The target is ergosterol biosynthetic protein 28 from Mesangiospermae.

Target sequence: MKPLGWWLMLVGLLRLASVWFGFFDIWALRLAVFSKTTMTDVHGRTFGVWTFLTCTLCFLCAFNLDNKPLYTATFLSFIYAFGHFLTEYFIYHTMAIANLTTVGIFAGTSIVWMLLQWNAHQPRNDLKVE

Starting binder sequence: SKEEAKEIIKKIFDFFIKFQIKNAIEQIEEYKKEGVSPKTLLHIIFFKILQIIATKIGEKLILEDLD

Every structure here, and every gain, loss or tie in binding, is computed rather than measured.

In the first trial, how does the F47I, T55W, I62Q variant compare with the starting binder, our reference, in predicted affinity? Binder F47 rests on target L14, A17, F21 and A32, T55 grazes target I105 and F106, and I62 meets target W113. The variant falls far short. Binder I47 keeps only F21, although W55 gains contacts and Q62 hydrogen-bonds to W113. Losing the ring's broad coverage may outweigh those additions, but no edit is isolated.

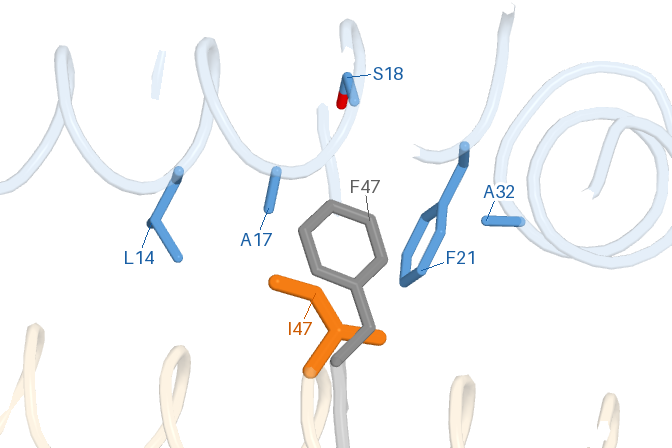
F47I is shown near target L14, A17, F21 and A32, with the old side chain gray, the new one orange and target residues blue. Here and below, any dashes link polar atoms that lie close in one sampled model; only those that persist from model to model count as bonds in the text.

Does L42K, at a site in the binder's second helix with no steady target contact, strengthen predicted binding? Yes, and this variant becomes the reference. The lysine makes no steady contact either, so the interface does not explain the gain.

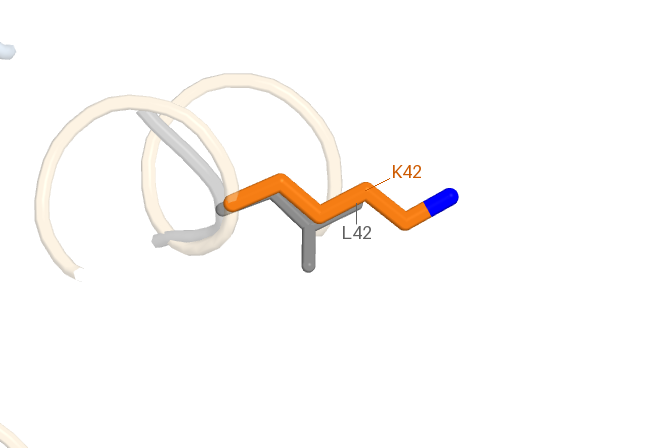
L42K is shown with no target residue near enough to draw.

What does Q51Y do to predicted affinity, given that binder Q51 lies against target T102 and F106? It reduces it. The tyrosine adds target L14 and V103, but binder F47 loses target L14 and A17. The bulky ring may displace a useful neighbor.

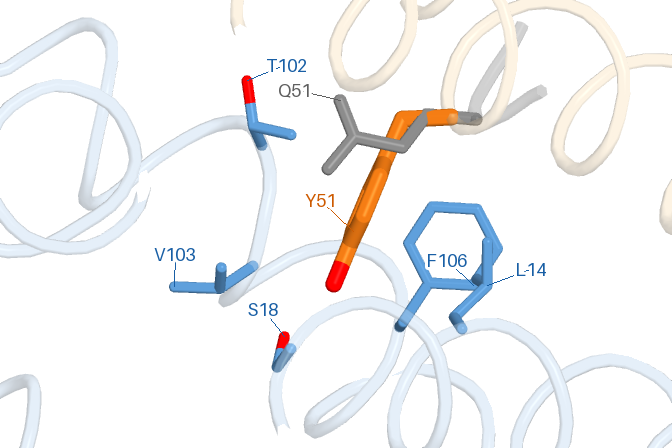
Q51Y is shown with target L14, T102, V103 and F106.

Binder N23, in the first helix, touches target A98, so how does N23S compare in modelled affinity? It matches the reference closely and is not kept. Serine still reaches A98, suggesting that this contact does not need the amide.

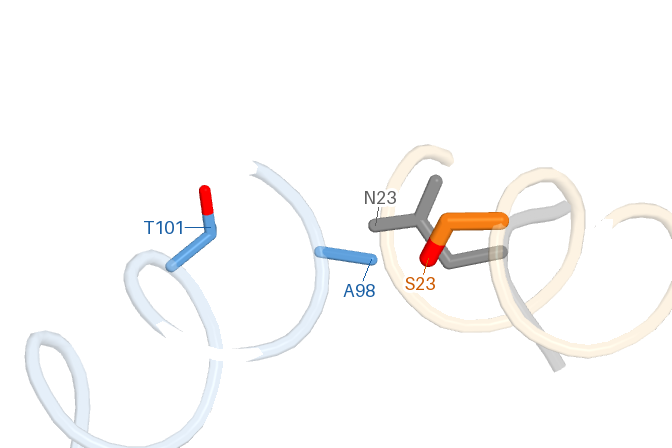
N23S is shown beside target A98 and T101.

Binder D65 touches target P3 and hydrogen-bonds to target W113 and Q117. Is D65E expected to strengthen binding? No, it stays about the same, and D65 remains. The longer glutamate keeps P3 and the bond to Q117 but loses W113, so that bond appears dispensable here.

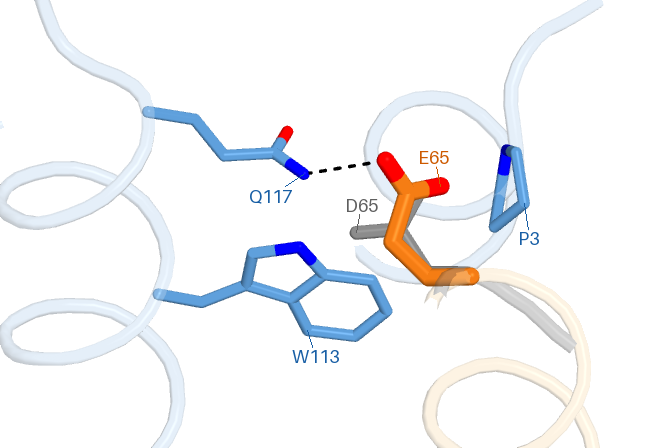
D65E is shown with target P3, W113 and Q117.

What happens to predicted affinity with A54P, where the binder's alanine sits against target F106? It drops sharply. Proline adds target L14, yet binder T40 loses its hydrogen bond to target D25. Proline lacks the backbone NH that a helix needs, so it probably distorts the second helix and disturbs distant contacts.

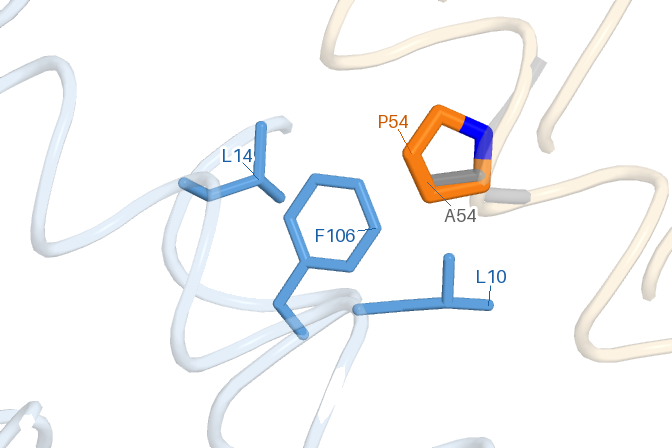
A54P is shown with target L10, L14 and F106.

How does the pair A5K and F16L fare in computed affinity, when binder A5 has no steady target contact and F16 leans on target I105? It outperforms the reference and takes its place. Binder K5 stays off the target, while L16 retains I105. Leucine may suit that aliphatic partner better than a ring does, though either edit could be responsible.

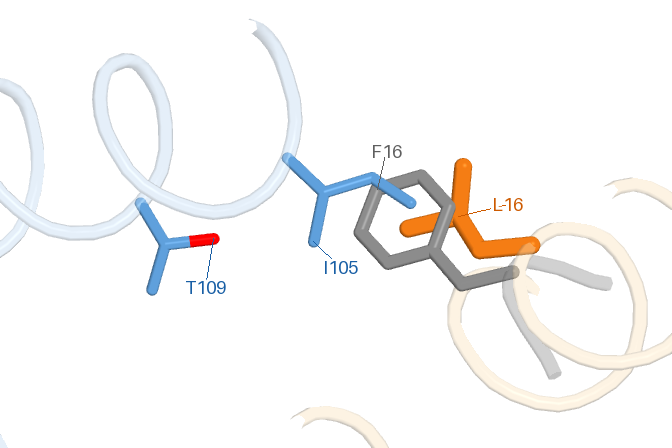
F16L is shown near target I105 and T109.

Does F47K strengthen predicted binding, with binder F47 now covering target A17, F21 and A32? No, binding gets much weaker. Lysine holds only F21, and binder T40 loses target D25. Isoleucine shrank this footprint in the same way, which suggests that the patch wants a broad aromatic face. Placing a charge among nonpolar residues probably adds to the cost.

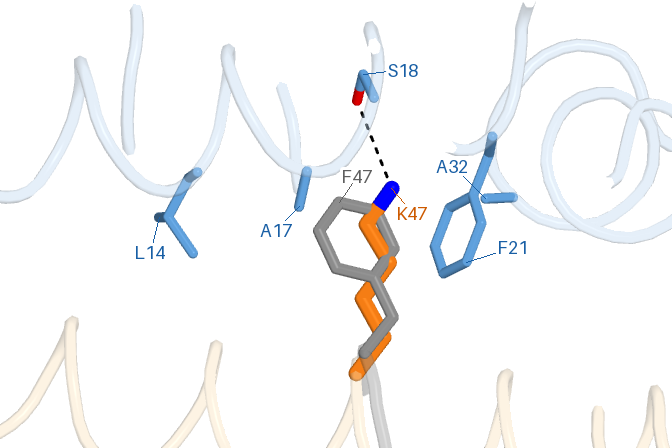
F47K is shown with target L14, A17, F21 and A32.

What do V36A, L61A and I62Q together do to modelled affinity? Binder V36, in the loop, touches target W27 and L31, L61 spans target P3, W6 and W7, and I62 meets target W113. Affinity falls steeply. Binder A36 only brushes L31, A61 loses W6 and W7, and Q62 stays on W113. Reduced hydrophobic packing at both ends of the interface is a likely cause, despite a new salt bridge from binder E34 to target R30.

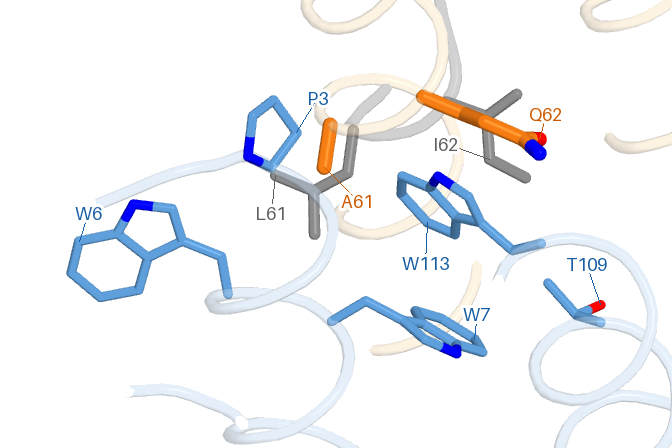
L61A and I62Q are shown with target P3, W6, W7 and W113.

Binder A54 nestles against target L10 and F106, and E64 touches target P3. Where do A54Q and E64K stand against the reference in predicted affinity? Far below it. Binder Q54 also reaches target W7 and L14, while K64 almost leaves P3. A longer, polar side chain may fit poorly in this greasy spot, but the charge reversal could matter too.

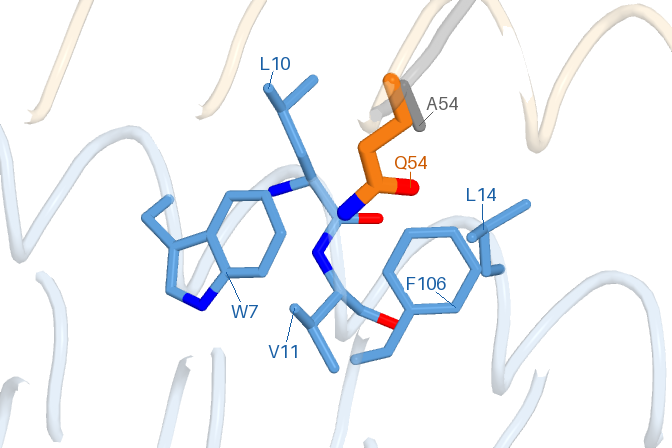
A54Q is shown among target W7, L10, L14 and F106.

Are F19L, I62F and D65L expected to tighten binding? Binder F19 rests on target T101 and I62 on target W113, while D65 touches target P3 and hydrogen-bonds to W113 and Q117. No, binding weakens. Binder L19 and F62 keep their partners, but L65 loses P3 and cannot hydrogen-bond through its side chain. Those missing bonds are one plausible cause.

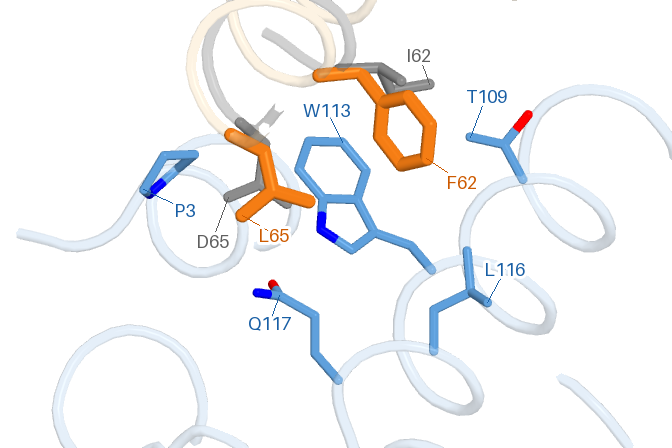
D65L and I62F are shown with target P3, T109, W113 and Q117.

What do S1G, Q27E and I44F do to predicted affinity? Binder S1 has no steady target contact, Q27 touches target A98, and I44 lies on target L31 and A32. They raise it, and all three enter the reference. Each position keeps the contacts it had, while binder F47 gains target S18 and binder Y31 loses its hydrogen bond to the backbone of target L31. The ring at 44 may fill its nonpolar site better, but the credit cannot be divided.

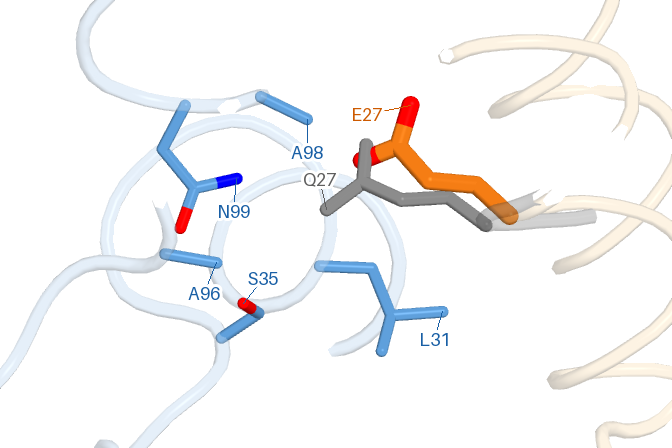
Q27E is shown near target L31, S35, A98 and N99.

Binder K5 has no steady partner on the target, so how does K5E compare in computed affinity? It roughly ties, and K5 stays. Glutamate finds no partner either. This indifference to charge hints that F16L drove the earlier paired gain, though it does not prove it.

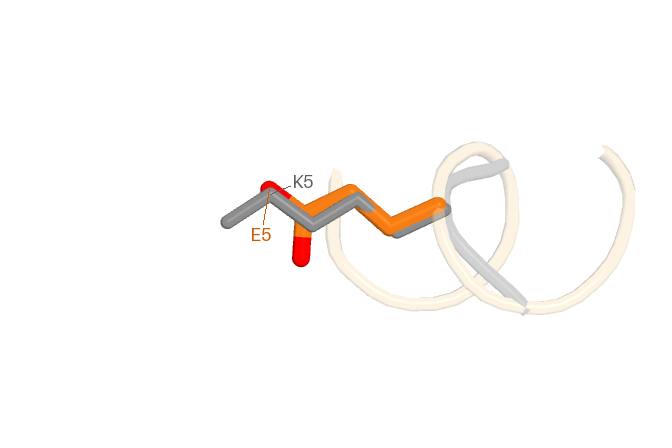
K5E is shown with no target residue close enough to appear.

Do H43Y, L61V and E64W strengthen modelled binding? Binder H43 touches target W20 and F21 and hydrogen-bonds to target D25, L61 covers target P3, W6 and W7, and E64 meets P3. No, it becomes far weaker. Binder Y43 loses W20 and the bond to D25, and V61 keeps only P3, although W64 picks up W6. As with alanine, a shorter residue at 61 gives up the tryptophans, which may compound the lost hydrogen bond.

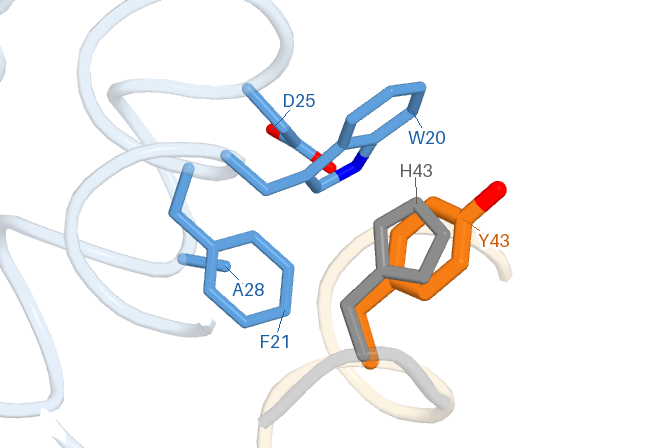
H43Y is shown with target W20, F21, D25 and A28.

What is the predicted effect on affinity of F44H, which replaces the binder ring lying on target L31 and A32? It leaves affinity essentially alone, so F44 is retained. Histidine keeps L31 but not A32, and binder Q51 gains a hydrogen bond to target T102. A more polar ring seems an adequate substitute here.

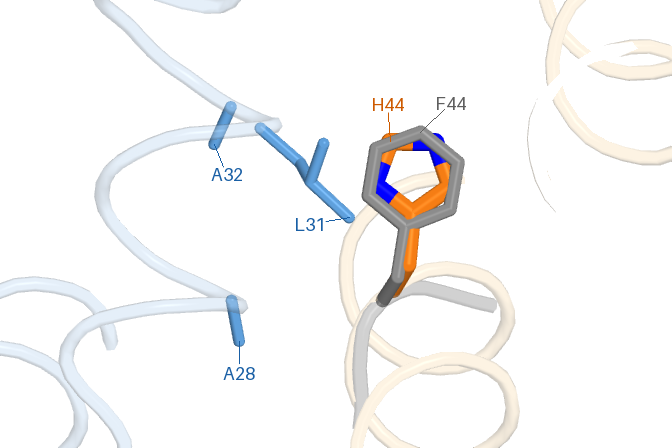
F44H is shown with target A28, L31 and A32.

With binder L16 resting on target I105, how does L16V measure up in expected affinity? It falls short of the reference. Valine still touches I105, but binder Q20 loses that residue and E27 loses target A98. Shorter and less favorable in a helix, valine may change how the first helix sits.

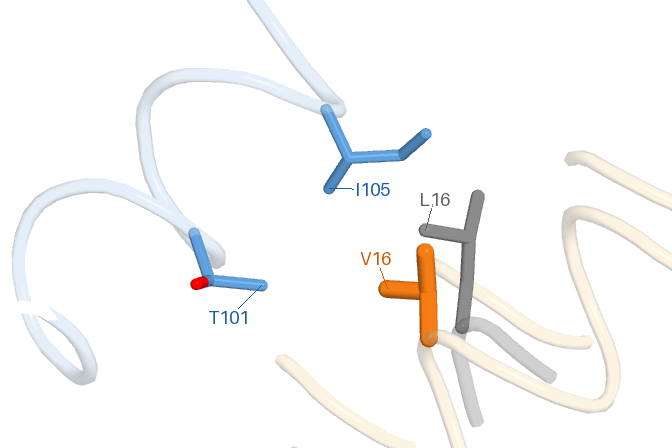
L16V is shown beside target T101 and I105.

Binder T40 and H43 both hydrogen-bond to target D25, with T40 also touching target W27 and A28, and H43 target W20 and F21. Do T40N and H43N improve predicted binding? No, it gets weaker. Binder N43 preserves its bond but loses W20, while N40 keeps only W27. A polar side chain alone seems insufficient, since reaching D25 also takes the right shape.

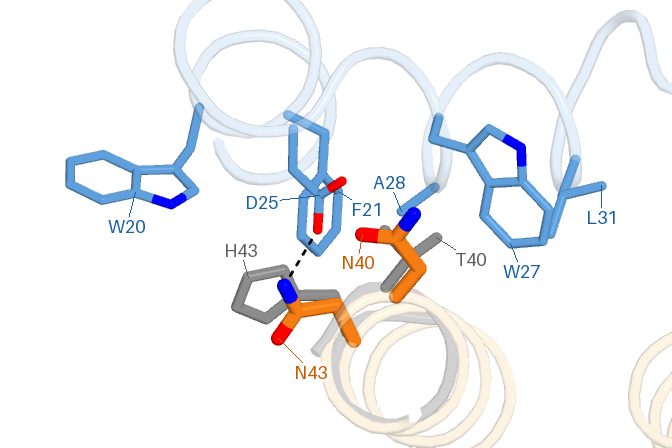
H43N and T40N are shown with target W20, F21, D25, W27 and A28.

What do G58M and E64K do to computed affinity, where binder G58 just skims target W7 and L10, and E64 touches target P3? They reduce it greatly. Binder M58 presses on target W7, F106 and T109, K64 nearly loses P3, and binder D65 loses its bond to target W113. Methionine may wedge the helices apart, but E64K also featured in an earlier large loss and could be the cause.

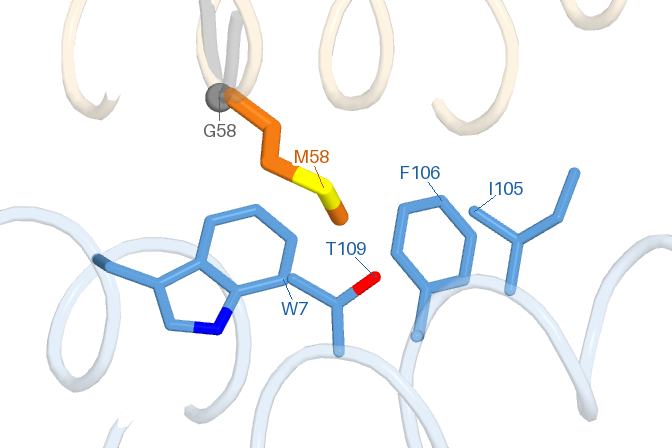
G58M is shown with target W7, I105, F106 and T109.

How does the F44T, D65N variant compare in predicted affinity? Binder F44 covers target L31 and A32, and D65 touches target P3 while hydrogen-bonding to target W113 and Q117. It falls far short of the reference. Binder T44 only grazes target A28 and L31, and N65 keeps P3 without either bond. Histidine and glutamate were tolerated at these sites, so lost bulk at 44, lost charge at 65, or both may be responsible.

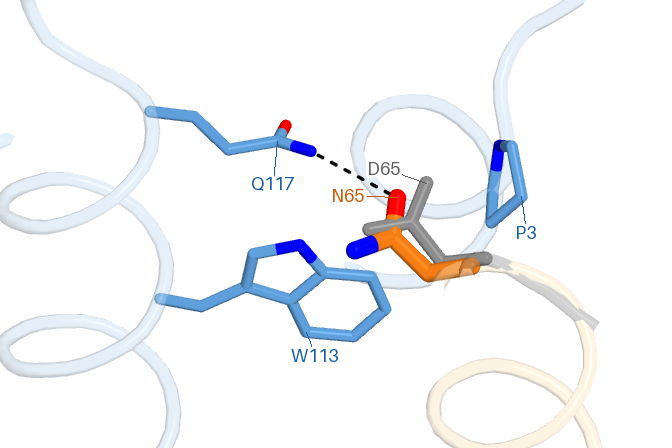
D65N is shown with target P3, W113 and Q117.

The best design overall carries S1G, A5K, F16L, Q27E, L42K and I44F. It is predicted to bind far better than the start, with a confidently modelled interface.

Final binder sequence: GKEEKKEIIKKIFDFLIKFQIKNAIEEIEEYKKEGVSPKTLKHFIFFKILQIIATKIGEKLILEDLD

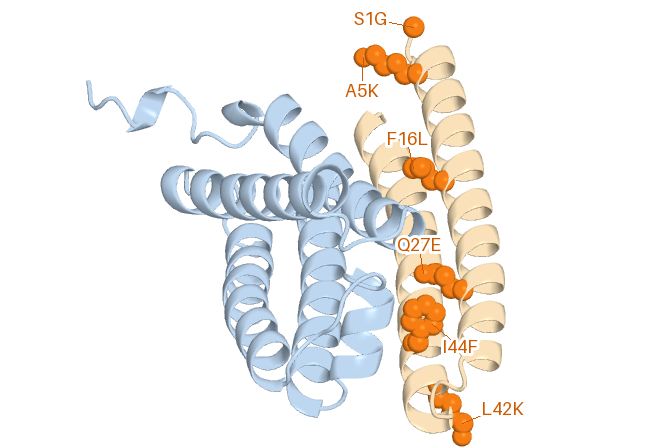
The final complex is shown with the target pale blue, the binder pale orange and the side chains that differ from the start as orange spheres.

For this target, the predictions favor a largely nonpolar binder helix held by polar contacts at each end. In the middle, they favor phenylalanine at binder 47 over target A17, F21 and A32, a ring at 44 against target L31, and glutamine over tyrosine at 51. Leucine suits binder 16 against target I105 and, judging from combined edits, 61 against target W6 and W7. Alanine at 54 and glycine at 58 appear to let the helices sit close.

At the ends, the models favor binder T40 and H43 bonding to target D25, and an acidic residue at 65 reaching target Q117. Binder positions 5 and 23 tolerate some change, and lysine is preferred to leucine at 42, away from the target. The predictions argue against proline at 54 and lysine at 47 and, less certainly, against shortening 44 or 61, enlarging 54 or 58, or placing lysine at 64. A side chain that touches more of the target often accompanies weaker predicted binding, so judge it also by what its neighbors lose.